# Mutating a nanobody against phosphoglycerate mutase

Our target is phosphoglycerate mutase from Candidatus Woesebacteria.

Target sequence: MIFYLFRHGDTYCSKYGYPYGKQIESAEIIHDGVSQAKEIAAKLDKEEVGVIYSSPIKRCVQTVEIIKKEVPAIEVVFSQRLEEEKVSRGLENLKDLTQRIKAFLDEIKTVESEKVGVCSHGWPLAVIIAILKKRNILKFDLSNYPKCGELVLIDTE

Starting nanobody, numbered sequentially along the chain: QVQLVESGGGSVQAGGSLRLSCAASGSTFPILTYGWFRQAPGKEREGVAALNLLDGKTYYADSVKGRFTVSLDNAKNTVYLQMNSLKPEDTALYYCAAYSEPIRGPFRSSDAYYWGQGTQVTVSA

Structure prediction before any mutation:
């Protein structure tokens, strides 16, 4: 299975380096984020990716809706397991986050598609990358942390 | 869970230097920014310096620009605040704070998700 991993398009906060605060679930992508989503759509179309699994958080929804408009054949499936980390809010611990990401990966192993898109947030994607590359997620090494607008390709075969 | 422990505080004459340390132990997930704050008696806590871990950018309050430098030792998970040309008005309790977001500008204490206990800095005239 080949994984096509990406974050939502840029928001004001991700572009300019501000905390989301109370806007953590409602923050919207900005013009640069729309352009990033269109560029990702073109790449997914060229690679013939037929399905995207996405966080249901608004900035991810907006990103995959733009991709769906650009490539109508792509199926979008939302998963709460792909939501942003809640460790900093005291609503889960690192073990809980890791377990929900592993549960997501176990679920999609049973799909027929050999190519899957995944739209999520910085930390859930860093955990996915660490698991797929068999790396230690506890190390303070940000090499697994993707930027907005980047497409990270991992072939697990 | 992360723990933050500050050290390196003390008394110094005006014009002197101190280096504060903030040792992060346990899991450093999901830290993306370290911040230094200070609180003088009878005043509100104010942001002094921040280090963004994704791009290495730093932020300094105007009152400390050119005098204070924030840095990270990744191997030790320790953030430093080098304080030079110290003034009596720098006298405060200094705190280390953790943020789960990659901050590049002015930052608020209300956005930090974890705090150290603080270390006292006293600057004599």
């Amino acid at each position: 299975m080949i994984f096509y991993l990406f974050r939502h398009g840029d928001t004001y906060c991700s572009k300019y380096g501000y905390p989301y605060g109370k806007q953590i679930e409602s923050a919207e992508i900005i013009h640069d984020g729309v352009s990033q989503a269109k560029e990702i759509a073109a790449k997914l179309d060229k690679e013939e990716v037929g399905v995207i699994y996405s966080s249901p958080i608004k900035r991810c929804v907006q990103t995959v809706e733009i991709i769906k408009k650009e490539v109508p054949a792509i199926e979008v499936v939302f998963s709460q397991r792909l939501e942003e980390e809640k460790v900093s809010r005291g609503l889960e611990n690192l073990k809980d986050l890791t377990q929900r990401i592993k549960a997501f990966l176990d679920e999609i192993k049973t799909v027929e598609s050999e190519k899957v898109g995944v739209c999520s947030h910085g930390w859930p994607l860093a955990v996915i990358i660490a698991i797929l590359k068999k790396r230690n997620i506890l190390k303070f090494d940000l090499s697994n942390y993707p930027k907005c607008g980047e497409l990270v390709l991992i072939d697990t075969e | 869970q992360v723990q933050l422990v500050e050290s390196g505080g003390g008394s110094v004459q005006a014009g002197g230097s101190l280096r504060l340390s903030c040792a992060a132990s346990g899991s450093t997930f999901p830290i993306l920014t370290y911040g230094w704050f200070r609180q003088a008696p009878g005043k509100e806590r104010e942001g002094v310096a921040a280090l963004n871990l994704l791009d290495g950018k730093t932020y300094y309050a105007d009152s400390v620009k050119g005098r204070f430098t924030v840095s990270l030792d990744n191997a030790k998970n320790t953030v430093y605040l080098q304080m030079n040309s110290l003034k009596p008005e720098d006298t405060a309790l200094y705190y280390c704070a953790a943020y789960s977001e990659p901050i590049r500008g002015p930052f608020r204490s209300s956005d930090a998700y974890y705090w150290g206990q603080g270390t006292q800095v006293t600057v004599s005239a």

Every structure and binding outcome here comes from computation rather than measurement.

## p.Pro30Gly, p.Leu32Phe, p.Ile103Leu and p.Tyr113Asn

The form of the binder with these four mutations is predicted to grip the target far less tightly than the start, which remains our running best. Originally, binder Pro30 and Leu32 in CDR1 rest against target Trp123, while Ile103 and Tyr113 in CDR3 meet target Pro19 and Ser88, respectively. The variant cannot be placed reliably, so we have no new contacts to examine.

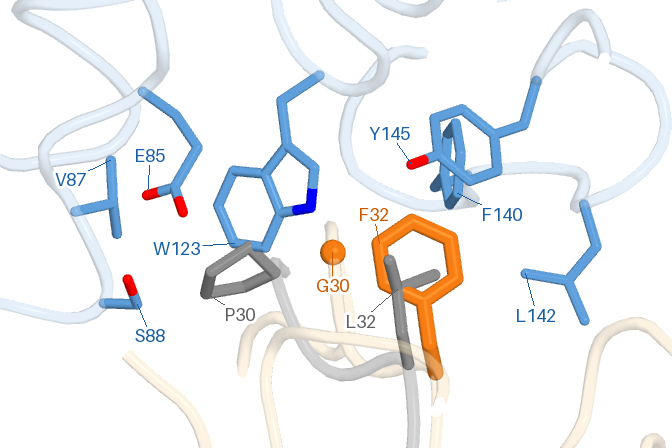
Here are p.Leu32Phe and p.Pro30Gly near target Trp123 and Tyr145, with old side chains gray, new ones orange and target residues blue. Throughout, dashed lines are the polar contacts of just the one model drawn; the discussion ignores those that don't recur across predictions.

## p.Pro30Met, p.Ser100His and p.Gly105Gln

For this trio, the prediction is improved binding, and we carry all three forward. Binder Met30 keeps proline's neighbors, target Glu85, Val87 and Trp123. Binder His100 trades serine's hydrogen bond to target Ser88 for contact with Val87 and Ser88, and its backbone bonds to Trp123. Binder Gln105 reaches target Tyr18 and the Tyr16 backbone, where glycine only grazes Gly17. Larger side chains may fill spare room, though we cannot separate their contributions.

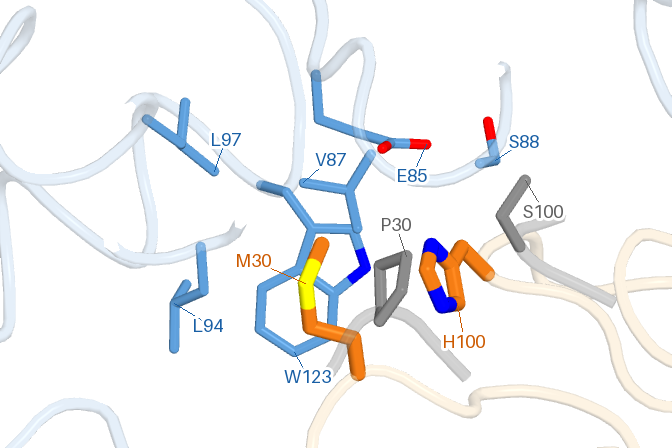
We see p.Pro30Met and p.Ser100His beside target Glu85, Val87, Ser88 and Trp123.

## p.Leu32Ala, p.Leu54Asp, p.Glu101Asp and p.Tyr113Arg

Judged against the running best, this variant's predicted hold is far looser. Beforehand, both binder leucines touch target Tyr145, and binder Glu101 hydrogen-bonds to the target's Tyr20 backbone. Removing hydrophobic surface and shortening the acid could both hurt, but no dependable complex emerges to tell us.

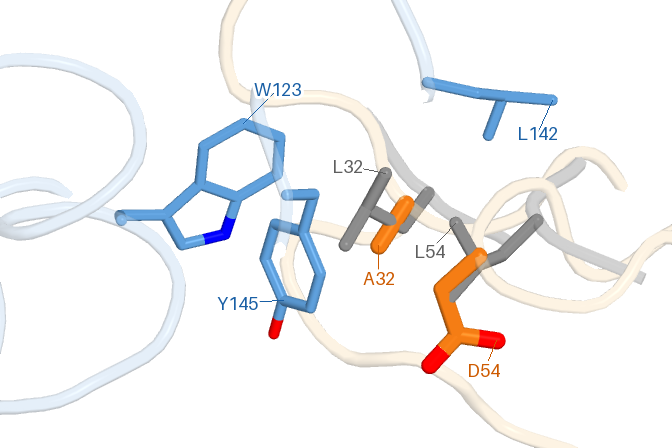
This view shows p.Leu54Asp and p.Leu32Ala with target Trp123, Leu142 and Tyr145.

## p.Tyr113His

The p.Tyr113His form is predicted to grip more tightly and becomes the running best. Either ring sits against target Ser88, so that contact does not explain the gain. Elsewhere, binder Phe29, Ile103 and Asp111 pick up target Trp123, Gly17 and Gly21, respectively, while binder Phe107 leaves target Tyr18 and Pro19. Perhaps the smaller ring lets the loops settle differently.

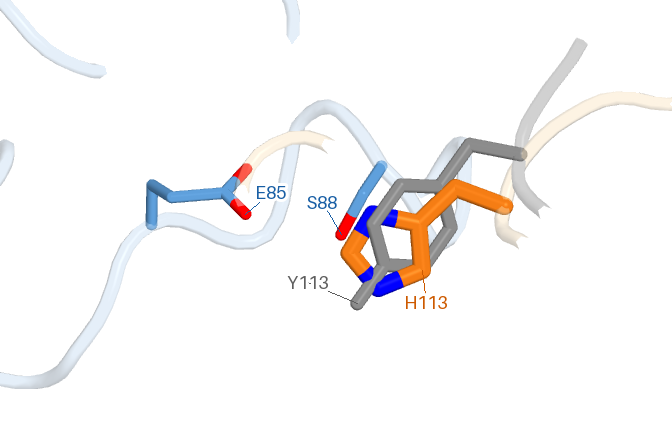
Here is p.Tyr113His beside target Glu85 and Ser88.

## p.Met30Leu, p.Ile103Leu, p.Arg104Asn and p.Asp111Met

With these mutations, computed binding is greatly weakened relative to the running best. Binder Leu30 loses methionine's contact with target Glu85 and its backbone hydrogen bond to Trp123. Binder Leu103 loses target Gly17, and binder Asn104 lacks arginine's bonds to the target backbone at Ser14 and Lys15. Reach and shape may matter even in conservative swaps.

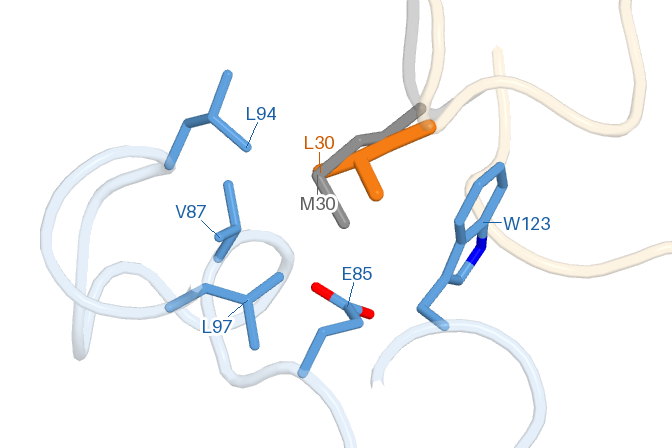
We see p.Met30Leu among target Glu85, Val87 and Trp123.

## p.Phe29Leu, p.Tyr99Leu, p.Glu101Asp and p.Arg104Thr

Against the running best, this variant's modelled hold is much looser. Binder Leu99 gives up tyrosine's contact with target Pro19, and binder Asp101 loses the bond to the target's Tyr20 backbone. Binder Thr104 bonds to the target backbone at Tyr16 instead of Ser14 and Lys15. These shorter side chains seem to fit this target loop less well.

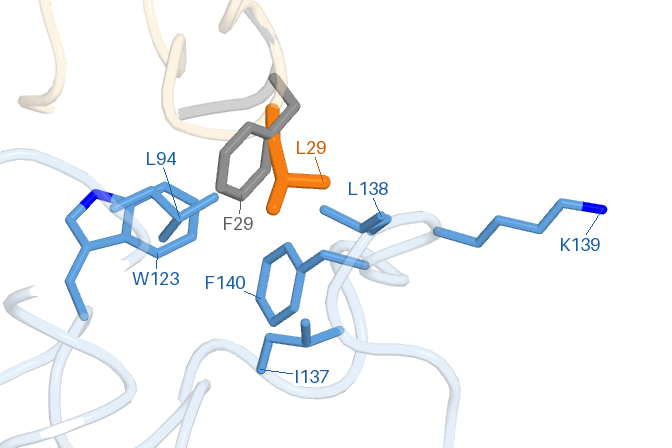
This is p.Phe29Leu near target Leu94, Trp123, Leu138 and Phe140.

## p.Phe29Val, p.Leu54Ile, p.Arg108His and p.Ser110Asp

This form is expected to grip more tightly, and all four mutations enter the running best. Binder His108 adds target Pro19 to arginine's contact with Tyr18. Binder Val29 keeps only target Leu138, while binder Met30 gains target Leu94, possibly using room that phenylalanine vacates. In the binder's CDR2, Ile54 retains target Tyr145 but loses Leu142, and binder Asp110 has no stable partner. No single mutation can claim the gain.

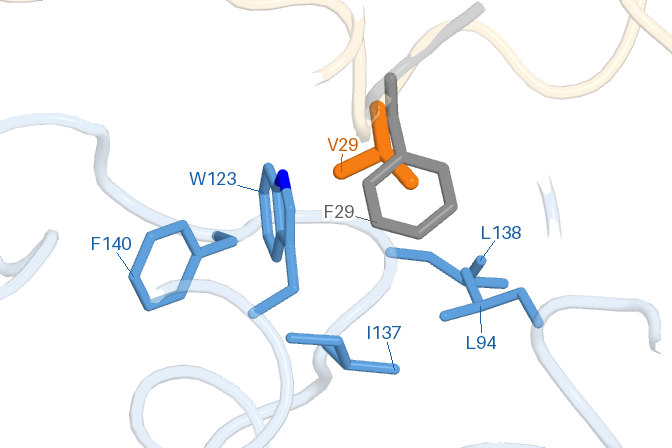
Here is p.Phe29Val with target Leu94, Trp123, Ile137 and Leu138.

## p.Met30Glu, p.Ile54Met, p.Ile103Trp and p.His113Ala

For this set, the prediction is sharply weakened binding. Binder Met30 normally lies among target Glu85, Val87, Leu94 and Trp123, so glutamate would bring negative charge beside an acid in hydrophobic surroundings. That is only an inference, since the variant's placement is uncertain.

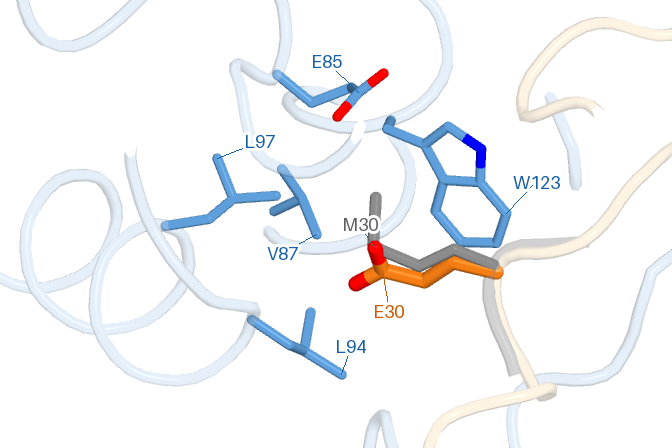
We see p.Met30Glu, laid onto the earlier design's pose, near target Glu85, Leu94 and Trp123.

## p.Ser27Gly, p.Leu32Gln and p.Tyr114Met

Compared with the running best, this variant's predicted hold is far looser. Binder Gln32 still touches target Trp123 and Tyr145, but a polar amide probably suits those rings less well than leucine does. Binder positions 27 and 114 lose faint contacts, and binder His108 slips off target Pro19.

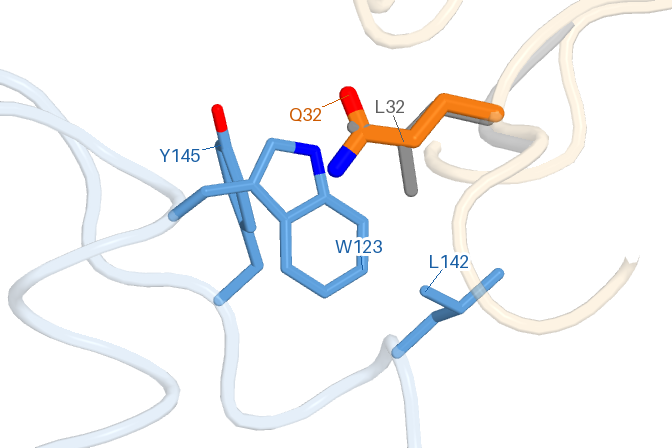
This view shows p.Leu32Gln beside target Trp123, Leu142 and Tyr145.

## p.Ser27Asp, p.Met30Lys and p.Glu101Asp

This form is predicted to grip less tightly than the running best. Binder Lys30 gains a salt bridge with target Glu85, and binder Asp27 bonds to the target's Leu94 backbone. However, binder Asp101 loses the bond to target Tyr20 and sits near the like charge of target Glu84, while binder His100 loses target Val87 and Ser88. Those costs may outweigh the new bonds.

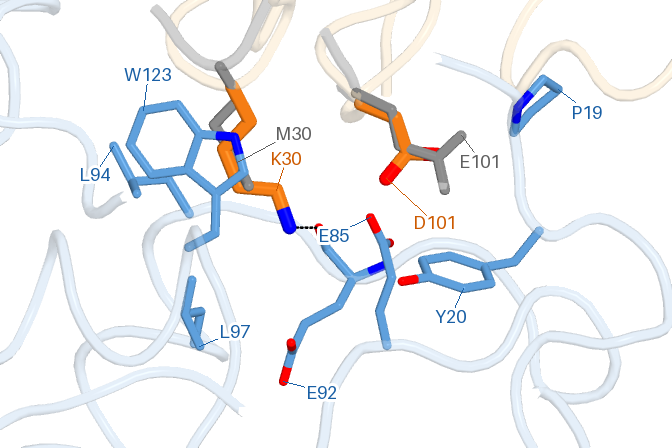
Here are p.Met30Lys and p.Glu101Asp with target Pro19, Tyr20, Glu85 and Trp123.

## p.Glu101Gln, p.Pro102Trp and p.Tyr114Asn

With this trio, computed binding falls far below the running best. Binder Gln101 bonds to the target backbone at Tyr18 and Tyr20, and binder Trp102 leans on target Tyr16 and Gly17. Binder positions 101 and 108 both lose target Pro19, but such mixed changes do not clearly explain so large a drop.

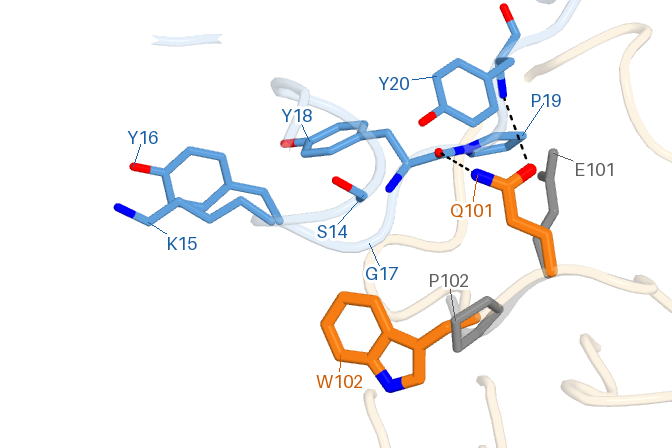
We see p.Glu101Gln and p.Pro102Trp along target Ser14 through Tyr20.

## p.Leu53Phe, p.Pro102Val, p.Arg104Tyr and p.His113Tyr

Judged against the running best, this variant's expected hold is much looser. Binder Phe53 keeps target Leu142. Binder Tyr104 retains the backbone pairing with target Gly17 but loses arginine's bond to the Lys15 backbone. That loss may contribute, as may undoing the histidine favored earlier at binder position 113.

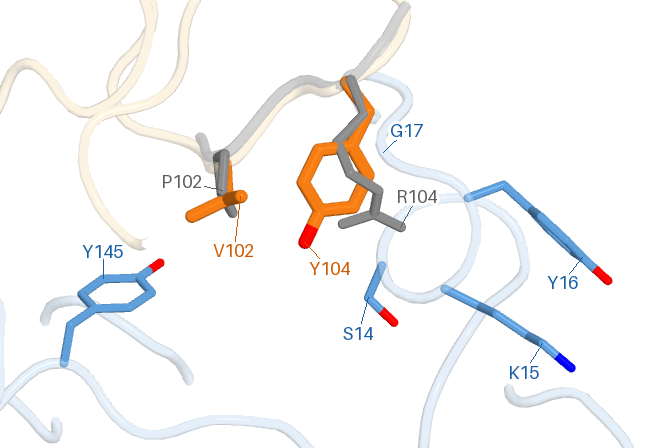
These are p.Arg104Tyr and p.Pro102Val near target Lys15, Gly17 and Tyr145.

## p.Met30Phe, p.Leu32Phe and p.His100Phe

The triple-phenylalanine form is predicted to grip far less tightly. All three rings find hydrophobic partners, but binder positions 30 and 100 lose target Glu85 and their backbone bonds to target Trp123. Phenylalanine's ring cannot replace histidine's hydrogen bond to that glutamate, which plausibly accounts for part of the drop.

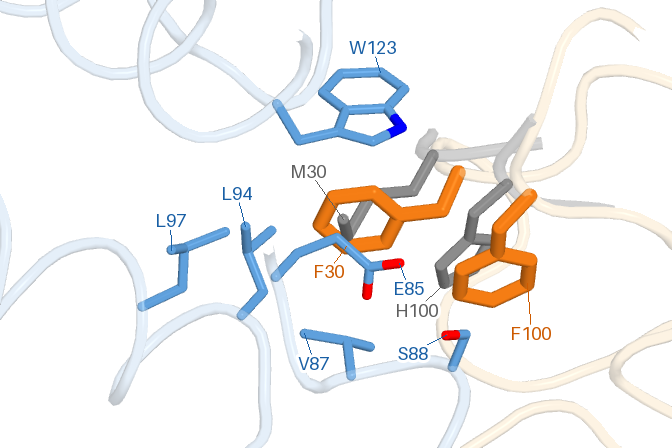
Here are p.Met30Phe and p.His100Phe beside target Glu85, Val87 and Trp123.

## p.Val29Trp, p.Leu53Tyr and p.Ile103Ser

For these mutations, the prediction is greatly weakened binding. Binder Trp29 exchanges target Leu138 for Leu94 and Trp123, and binder Met30 loses target Leu94, perhaps through crowding. Binder Ser103 bonds to the target's Gly17 backbone but gives up isoleucine's fit against Gly17, Tyr18 and Pro19.

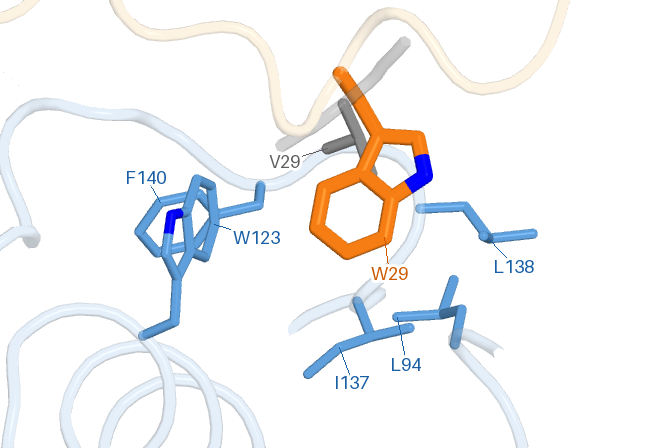
We see p.Val29Trp among target Leu94, Trp123 and Leu138.

## p.Val29Met, p.His100Arg, p.His108Leu and p.His113Thr

Beside the running best, this variant's modelled hold is far looser. Binder Arg100 forms a salt bridge with target Glu85 but leaves Val87 and Ser88. Binder Thr113 shifts from target Ser88 to Leu91, and binder Leu108 lets go of target Tyr18 and Pro19. The charge pair apparently cannot repay the lost fit.

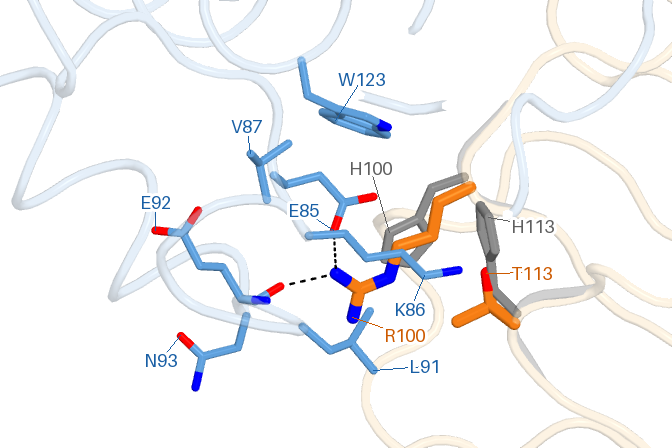
This view shows p.His100Arg and p.His113Thr with target Glu85, Val87, Leu91 and Glu92.

## p.Ser27Lys, p.Leu32Pro, p.His108Phe and p.Asp111Pro

This form is predicted to grip much less tightly than the running best. Binder Pro32 loses target Tyr145, binder Phe108 loses target Pro19, and binder Pro111 loses target Pro19 and Gly21. The hydrogen bond from binder His100 to target Glu85 also disappears, suggesting that the rigid prolines may reshape the loops.

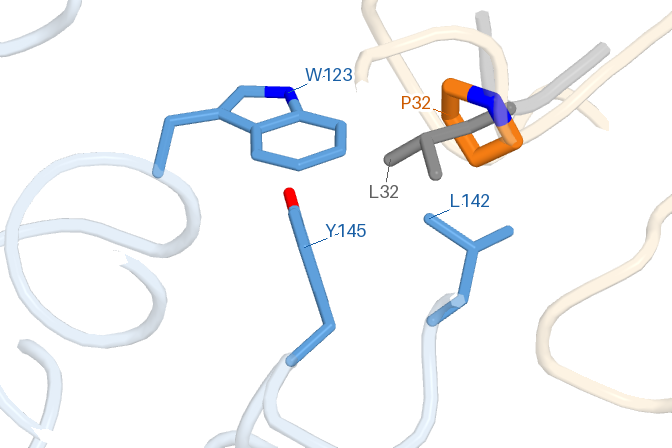
Here is p.Leu32Pro near target Trp123, Leu142 and Tyr145.

## The final design

Our overall best carries p.Phe29Val, p.Pro30Met, p.Leu54Ile, p.Ser100His, p.Gly105Gln, p.Arg108His, p.Ser110Asp and p.Tyr113His. It is predicted to bind far better than the start, with a confidently modelled interface.

Final sequence: QVQLVESGGGSVQAGGSLRLSCAASGSTVMILTYGWFRQAPGKEREGVAALNLIDGKTYYADSVKGRFTVSLDNAKNTVYLQMNSLKPEDTALYYCAAYHEPIRQPFHSDDAHYWGQGTQVTVSA

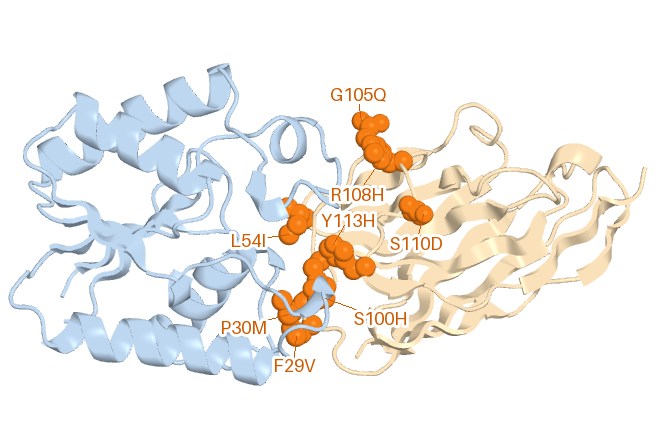
The whole final complex shows the target in pale blue and the binder in pale orange, with side chains that differ from the start as orange spheres.

## What this target wants from a binder

So what do the predictions favor? On the target's hydrophobic surface around Trp123, Leu138, Leu142 and Tyr145, they favor nonaromatic, nonpolar side chains: the binder's small Val29, flexible Met30, and branched Leu32, Leu53 and Ile54.

Near target Glu85, Val87 and Ser88, they favor compact polar rings. Binder His100 combines close contact with hydrogen bonding, and binder His113 is the only gain shown in isolation.

Along target Lys15 to Gly21, they favor side chains long enough to hydrogen-bond to the backbone, namely binder Glu101, Arg104 and Gln105. Binder Tyr99, Ile103, His108 and Asp111 gather around target Pro19.

Because the unfavorable mutations all come in groups, our cautions are tentative. The predictions lean against replacing binder Leu32 or Ile103, shortening Glu101 or Arg104, and putting charge or phenylalanine at positions 30 and 100. They favor preserving the existing fit over adding a salt bridge at its expense.